# Side-chain replacements in a nanobody against an SCP2 domain-containing protein

The target was an SCP2 domain-containing protein from Rhodospirillales.

Target sequence: MEDILESVKQKLPQLRGLNAVVAFDCGEDGHIVIDATGPEPEISDDDMSDADCILKIKKANLEKLIAGKLDPMLAFTMGKLKIKGSMGVAAKLSSMLD

Starting nanobody, numbered sequentially along the chain: QVQLQESGGGLVQAGGSLRLSCAASGRSVSEYHMGWYRQAPGKEREFVATIATDGFIIYADSVKGRFTISRDNAKNTVYLQMNSLKPEDTAVYYCAALEPYSDDDDSDDDDGNFYWGQGTQVTVSS

The predicted pose of the binder on its target:
């Protein structure tokens, strides 16, 4: 997860205005929590249980998603990404990353 | 555990309308992200529409404004209203139930969370 963390940090400004807490759950590879409820998004490894939306995804697919090579909603419809919580937040996140 | 049966397909002229039904048994449609997918001959299965457990709706760009997904929990049925049909909408249409991610789900994620119907043919003639 540490190698992908820098790529995610570079995308954080694009998440201004999401107004939600989202998590990426990569299972055994770890997880990332992004708190975009304030004026600037913040990244952590905090507990995912407070997230508005948890996206379960393999690390390799998360790398593609962050690189703009995989659309999150397409990944969801293909079963490469699972969503717990708000689908509206997931769709908004998808639009903000592209 | 959930079993899905599509109906309502058929032959229709371009510009016409059809309404597909997906009747579920074994479990409630409200427990799943319920969706429609389609597959034309020689092509990969593609996403059409989904209605999430919370009621949020997603459409493929190719069907926005023409298709409407809906859910009737009392009848345990999901619908796809298809208007302004085009020949390129010709395909087998599949209903699918996608399990939401849960804390108890150790799934490796790959396809074990979809439940598929058998499909219904839609043919749009010019």
């Amino acid at each position: 997860m540490e190698d992908i963390l820098e790529s995610v940090k570079q995308k954080l400004p694009q998440l201004r205005g999401l107004n939600a807490v989202v998590a990426f759950d990569c299972g055994e590879d770890g997880h990332i929590v992004i708190d975009a409820t304030g004026p600037e998004p913040e990244i952590s490894d905090d507990d995912m249980s407070d997230a508005d939306c948890i996206l379960k995804i393999k690390k390799a697919n998360l790398e593609k998603l962050i690189a703009g090579k995989l659309d999150p909603m397409l990944a969801f419809t293909m079963g490469k990404l699972k969503i717990k919580g708000s689908m509206g937040v997931a769709a908004k996140l998808s639009s903000m990353l592209d | 555990q959930v079993q899905l049966q599509e109906s309502g397909g058929g032959l229709v002229q371009a510009g016409g309308s059809l309404r597909l039904s997906c009747a579920a048994s074994g479990r409630s449609v409200s427990e799943y992200h319920m969706g429609w997918y389609r597959q034309a001959p020689g092509k990969e299965r593609e996403f059409v529409a989904t209605i999430a457990t919370d009621g949020f709706i997603i459409y493929a760009d190719s069907v926005k404004g023409r298709f409407t997904i809906s859910r009737d929990n009392a009848k345990n049925t999901v619908y796809l209203q298809m208007n302004s049909l085009k020949p390129e909408d010709t395909a087998v249409y599949y209903c699918a139930a996608l399990e939401p991610y849960s804390d108890d789900d150790d799934s490796d994620d790959d396809d074990g969370n979809f439940y598929w119907g058998q499909g219904t043919q839609v043919t749009v003639s010019s």

All structures and binding changes described here were predicted by computation, and none was measured.

## 1. H33V and Y101I

Binder H33 in CDR1 lay against target F76 and M87. Binder Y101 in CDR3 hydrogen-bonded to target D25 and covered the strand residues I54, K56, K82, I83 and K84. Against the starting design, the first incumbent, the variant's predicted binding was far inferior. No reliable pose emerged. Both replacements removed rings, which may have cost packing at either site.

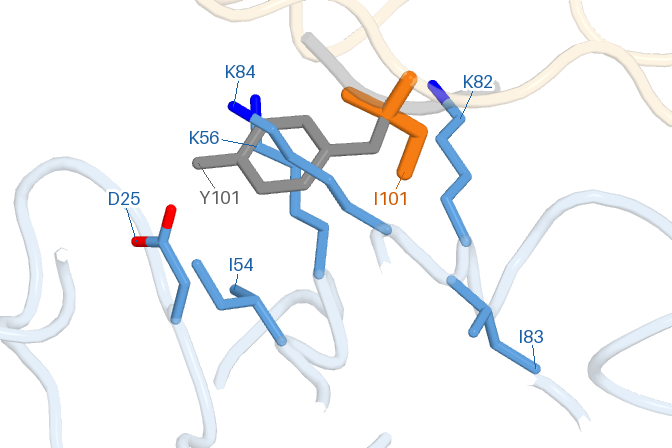
Y101I near target D25, I54, K56 and K82 to K84, with the old side chain gray, the new one orange and target residues blue. Only one of the repeated predictions is pictured each time, with dashes for its possible hydrogen bonds; the discussion ignores those that don't recur across predictions.

## 2. S107D

Binder S107 in CDR3 made a backbone hydrogen bond to target K56. Given S107D, predicted binding stayed about level, and the incumbent was retained. The aspartate only grazed target G27, K56 and K58, while binder A52 lost its packing against target M87. The added charge formed no salt bridge, which may explain the lack of benefit.

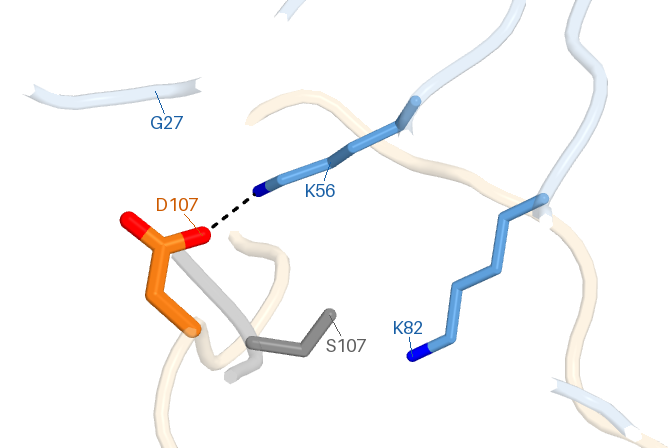
S107D beside target G27, K56 and K82.

## 3. D54S and I58N

In CDR2, binder D54 hydrogen-bonded to the backbone of target M87, and binder I58 rested on target M73 and F76. The variant was predicted to lose much of its affinity. It could not be placed with confidence. Shortening the hydrogen-bonding side chain and putting an amide against a nonpolar helix face were both plausible causes.

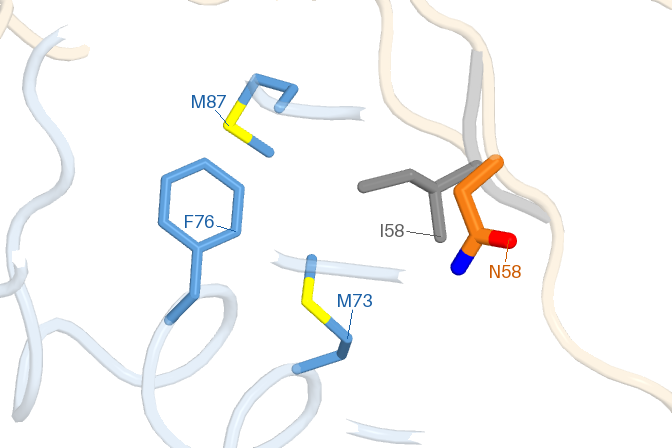
I58N, overlaid on the incumbent's pose, with target M73, F76 and M87.

## 4. Y101W and D111I

Binder Y101 lay across the target's strands and bonded to its D25, while binder D111 in CDR3 only brushed target M78. Modelled target engagement improved, and both replacements entered the incumbent.

W101 kept the strand packing without the hydrogen bond, and I111 scarcely reached target G79. Binder D108 gained a backbone hydrogen bond to target K58, whereas binder D105 lost one to target K56 and binder A52 lost its packing on target M87. The larger indole probably suited the isoleucines and the aliphatic stems of the lysines, although this variant did not separate the two replacements.

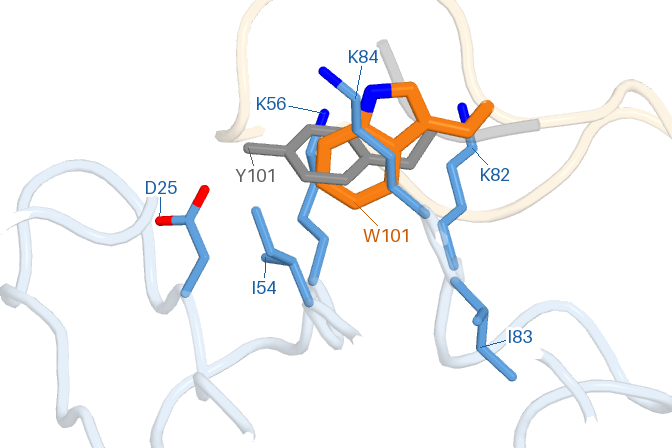
Y101W among target D25, I54, K56 and K82 to K84.

## 5. W101F and S107D

Binder W101 covered the strand patch, and S107 now lightly touched target D25, G27 and K56. The prediction was a large loss, with no dependable pose. Since S107D had been neutral in the starting design, the smaller ring was the likelier cause.

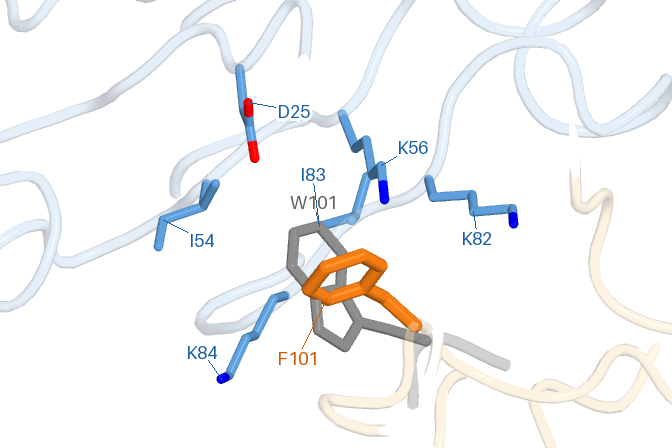
W101F with target D25, I54, K56 and K82 to K84.

## 6. I58L and I111L

Binder I58 contacted target M73, F76 and T77, and binder I111 skimmed target G79. With both leucines, computed binding was greatly weakened relative to the incumbent.

L58 kept only target M73, while L111 settled against target K56, I57 and K82. Binder A52 and W101 gained packing, and a backbone hydrogen bond returned at binder D105 as that at D108 disappeared. Poorer contact with the helix at binder position 58 may have outweighed the gains.

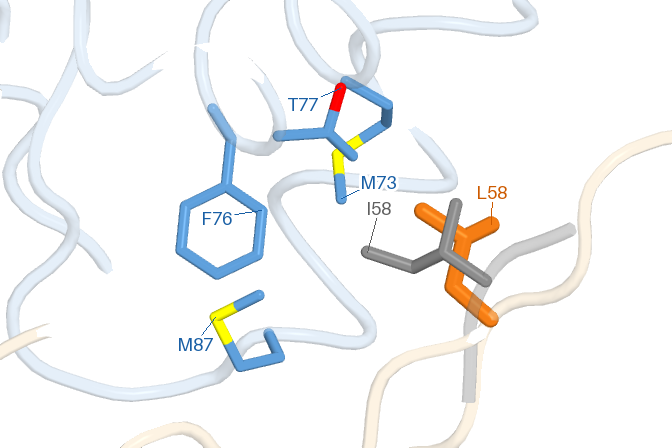
I58L facing target M73, F76, T77 and M87.

## 7. W101Y and S107D

These replacements restored tyrosine where binder W101 met the strands and altered S107, which lay loosely by target D25, G27 and K56. Set against the incumbent, the variant was far inferior in predicted binding.

Y101 missed target I54, and D107 made no steady contact. Binder I58 lost target T77, although binder A52 regained target M87. Given the earlier neutrality of S107D, this suggested that tryptophan had contributed to the gain in variant 4.

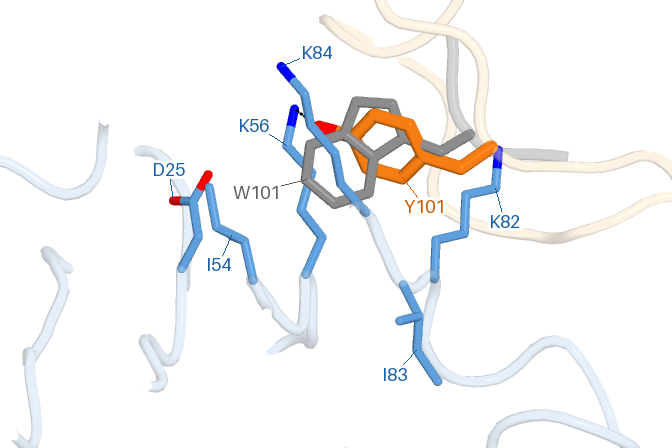
W101Y near target D25, I54, K56 and K82 to K84.

## 8. W101E and S107T

Binder W101 lay among target lysines and isoleucines, with S107 at the edge of that patch. Predicted binding dropped steeply, and no convincing pose was found. Although glutamate complements lysine in charge, this site appeared to need a broad nonpolar surface. The share of S107T was unresolved.

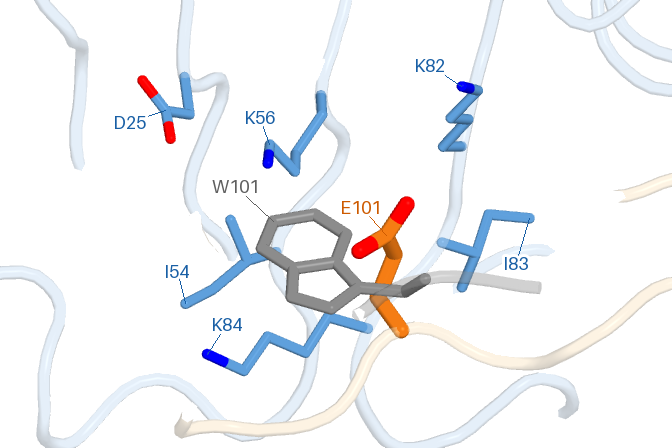
W101E amid target D25, I54, K56 and K82 to K84.

## 9. F56I and I58F

In CDR2, binder F56 covered target M87, G88 and A91, and binder I58 met target M73, F76 and T77. The variant was expected to lose affinity heavily and had no reliable pose. The swap preserved overall hydrophobicity, so side-chain shape probably mattered at one or both positions.

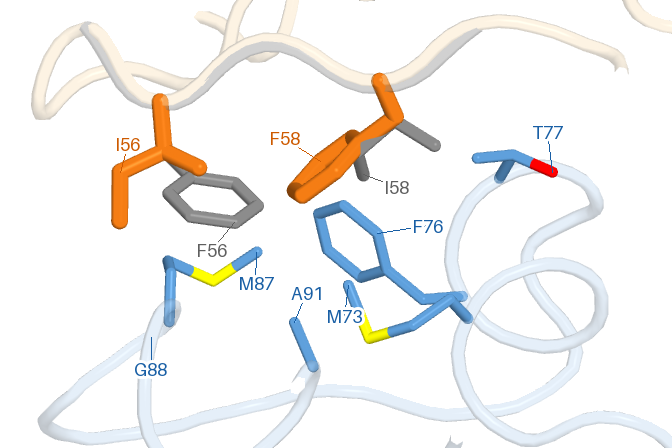
F56I and I58F, overlaid on the incumbent's pose, with target M73, F76, T77, M87, G88 and A91.

## 10. D110P

Binder D110 in CDR3, originally salt-bridged to target K58, rested against target K56 in the incumbent. The modelled effect on target engagement was an improvement, and D110P was carried forward.

Proline contacted target K56, I57 and K58. Binder D109 gained a backbone hydrogen bond to target K82, while binder D108 lost its bond to target K58. The ring may have both added packing and restrained the loop in a suitable shape.

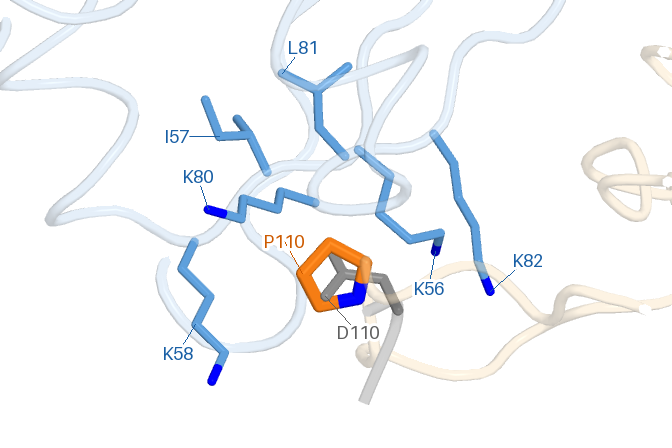
D110P beside target K56 to K58 and K80 to K82.

## 11. D54E and G112R

Binder D54 touched target M87 and hydrogen-bonded to its backbone, and binder G112 in CDR3 shared a main-chain hydrogen bond with target G79. The computed result was a loss.

E54 kept the packing but not the hydrogen bond. R112 kept its main-chain bond but brought positive charge against target K82. Binder I111 gained target K80, while the binder's framework Y37 lost packing on target T77 and M78. The missing bond and charge repulsion could each have contributed.

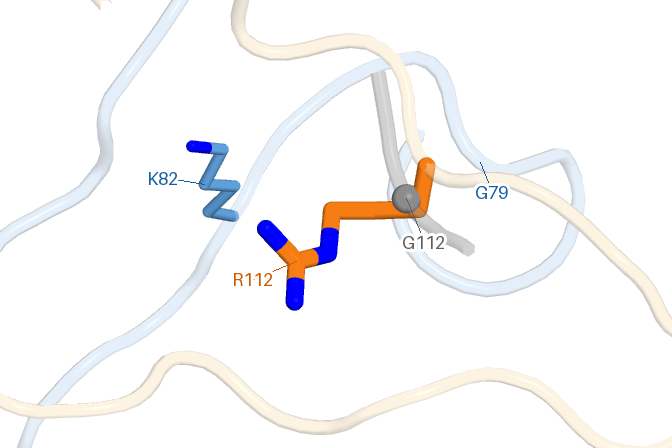
G112R next to target G79 and K82.

## 12. D54M and D109Q

Binder D54 bonded to the backbone of target M87, and binder D109 made a backbone hydrogen bond to target K82. Predicted binding was much weaker than the incumbent's, and the pose was uncertain. Methionine presumably could not reproduce the aspartate's bond, while D109Q removed negative charge near a lysine-rich surface.

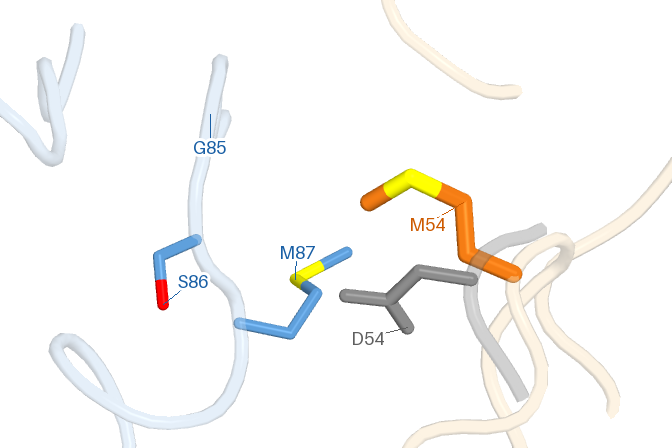
D54M beside target G85, S86 and M87.

## 13. W101I and F114M

In CDR3, binder W101 occupied the strand patch and F114 lay on target M78 and G79. Compared with the incumbent, modelled binding was far inferior, with no trustworthy pose. Removing two aromatic faces probably reduced packing, though their shares could not be separated.

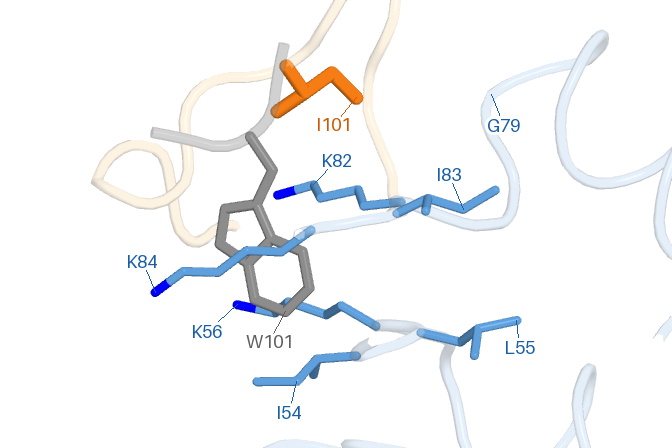
W101I with target I54 to K56, G79 and K82 to K84.

## 14. F56V and P110I

Binder F56 contacted target M87, G88 and A91, and binder P110 lay along target K56 to K58. Predicted binding fell sharply, and the variant could not be reliably placed. Valine may have been too small to cover the helix, and isoleucine lacked proline's backbone restraint.

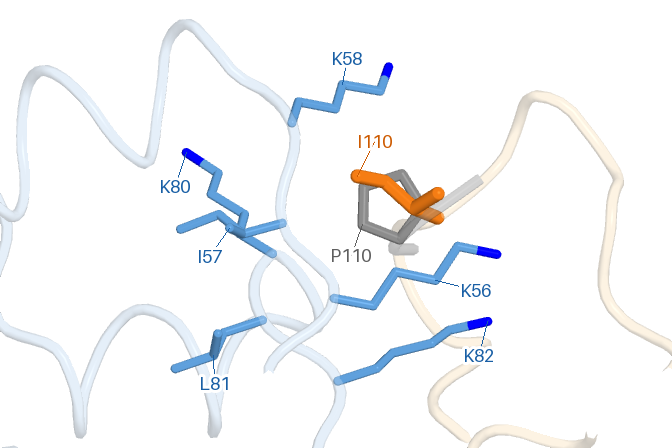
P110I near target K56 to K58 and K80 to K82.

## 15. D54S

Binder D54, hydrogen-bonded to the backbone of target M87, was replaced alone. The variant was predicted to lose a great deal of affinity and had no dependable pose. This replacement could therefore have accounted for variant 3 by itself. Together with the glutamate variant, it suggested that aspartate supplied a carboxylate at a suitable reach.

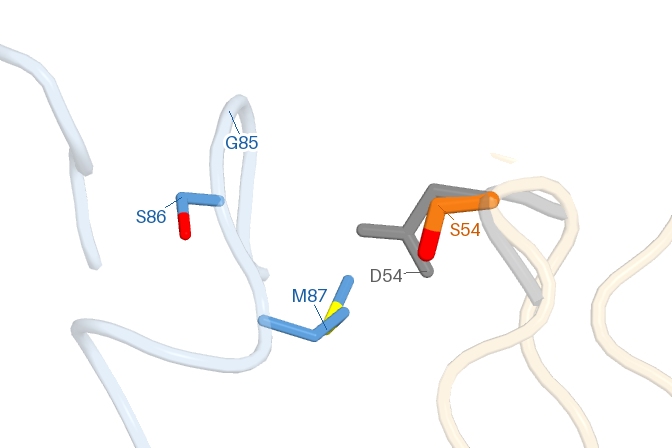
D54S, overlaid on the incumbent's pose, with target G85, S86 and M87.

## 16. D54T and F56W

Binder D54 and F56 both contacted target M87, with F56 extending over target G88 and A91. Computed target engagement was greatly reduced, and no clear pose emerged. Losing the aspartate may have sufficed, so tolerance for tryptophan at binder position 56 remained unknown.

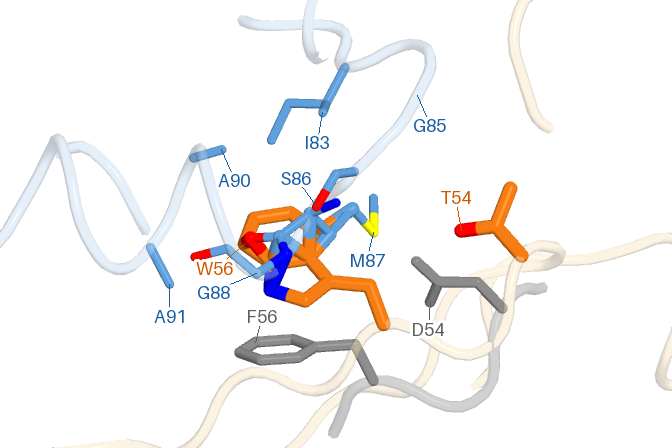
D54T and F56W near target I83, G85 to G88, A90 and A91.

## 17. A52V and F56Y

In CDR2, binder A52 only just reached target M87, while F56 covered target M87, G88 and A91. The prediction was a gain, and both replacements joined the incumbent.

V52 packed against target F76 and M87, Y56 preserved the phenylalanine's contacts, and binder I111 gained target K80. Valine plausibly filled space that alanine had left open, but neither replacement was tested alone.

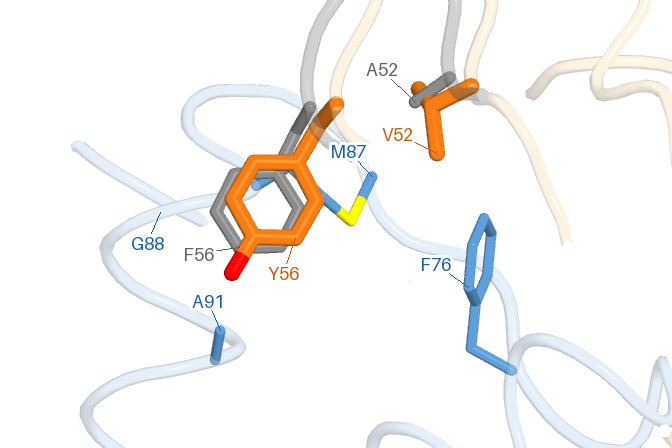
A52V and F56Y with target F76, M87, G88 and A91.

## 18. W101I and D108S

Binder W101 spanned the strand patch, and binder D108 touched target G27. Relative to the incumbent, predicted binding was severely weakened, leaving no reliable pose. As in variants 1 and 13, isoleucine seemed a poor substitute for a large ring, though it always came with another replacement.

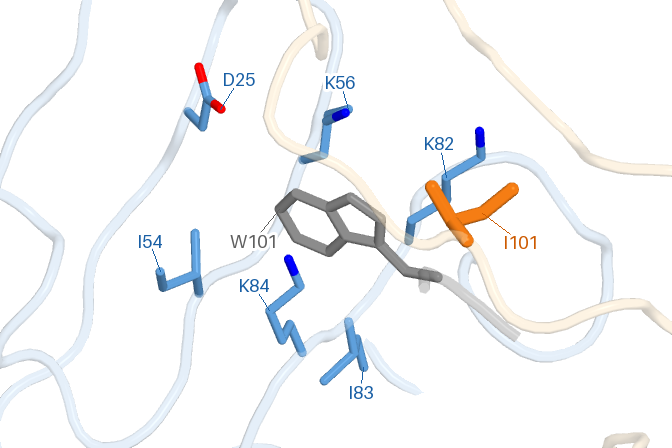
W101I, overlaid on the incumbent's pose, with target D25, I54, K56 and K82 to K84.

## 19. W101K and P110R

Binder W101 lay on the patch bearing target K56, K82 and K84, and binder P110 contacted target K56 to K58. Against the incumbent, the variant's computed binding was far inferior, and its placement was uncertain. Both replacements put positive charge near lysines, probably adding repulsion to lost packing.

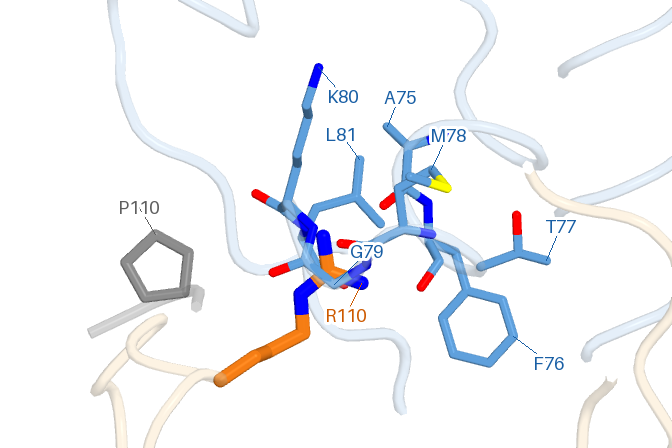
P110R, overlaid on the incumbent's pose, with target A75 to L81.

## Final design and target preferences

The best design was variant 17, carrying A52V, F56Y, Y101W, D110P and D111I. Its predicted binding was far better than the starting design's, and its interface was modelled with confidence.

Final sequence: QVQLQESGGGLVQAGGSLRLSCAASGRSVSEYHMGWYRQAPGKEREFVATIVTDGYIIYADSVKGRFTISRDNAKNTVYLQMNSLKPEDTAVYYCAALEPWSDDDDSDDPIGNFYWGQGTQVTVSS

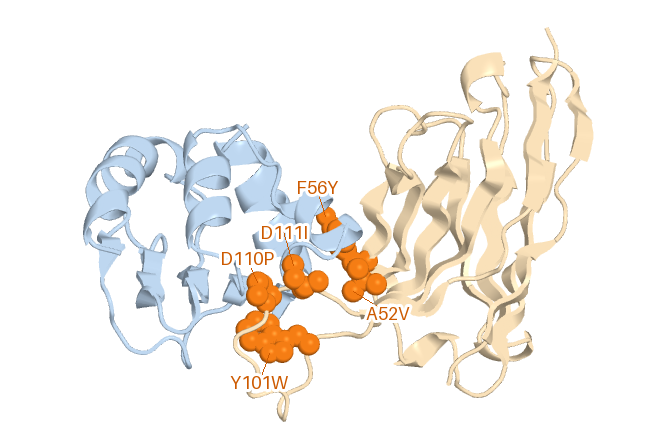
The final complex, with the target pale blue, the binder pale orange and side chains differing from the start as orange spheres.

On the target's strands and adjoining loops, the predictions favored tryptophan at binder position 101 and proline at 110, with binder D103 and D105 forming salt bridges to target K84 and K82, respectively. On the helices, they favored valine at binder position 52 together with tyrosine at 56, and isoleucine at 58. They also favored keeping binder D54, although it was not among the final model's main contacts. Binder H33, Y37, F47 and F114 supplied further packing between target L74 and G79.

The predictions disfavored variants with smaller or charged residues at binder position 101, aliphatic residues at 56, replacements at 54 or 58, or positive charge beside the target's lysines. Most of these preferences were inferred from paired replacements, and only those for D54 and P110 rested on single ones.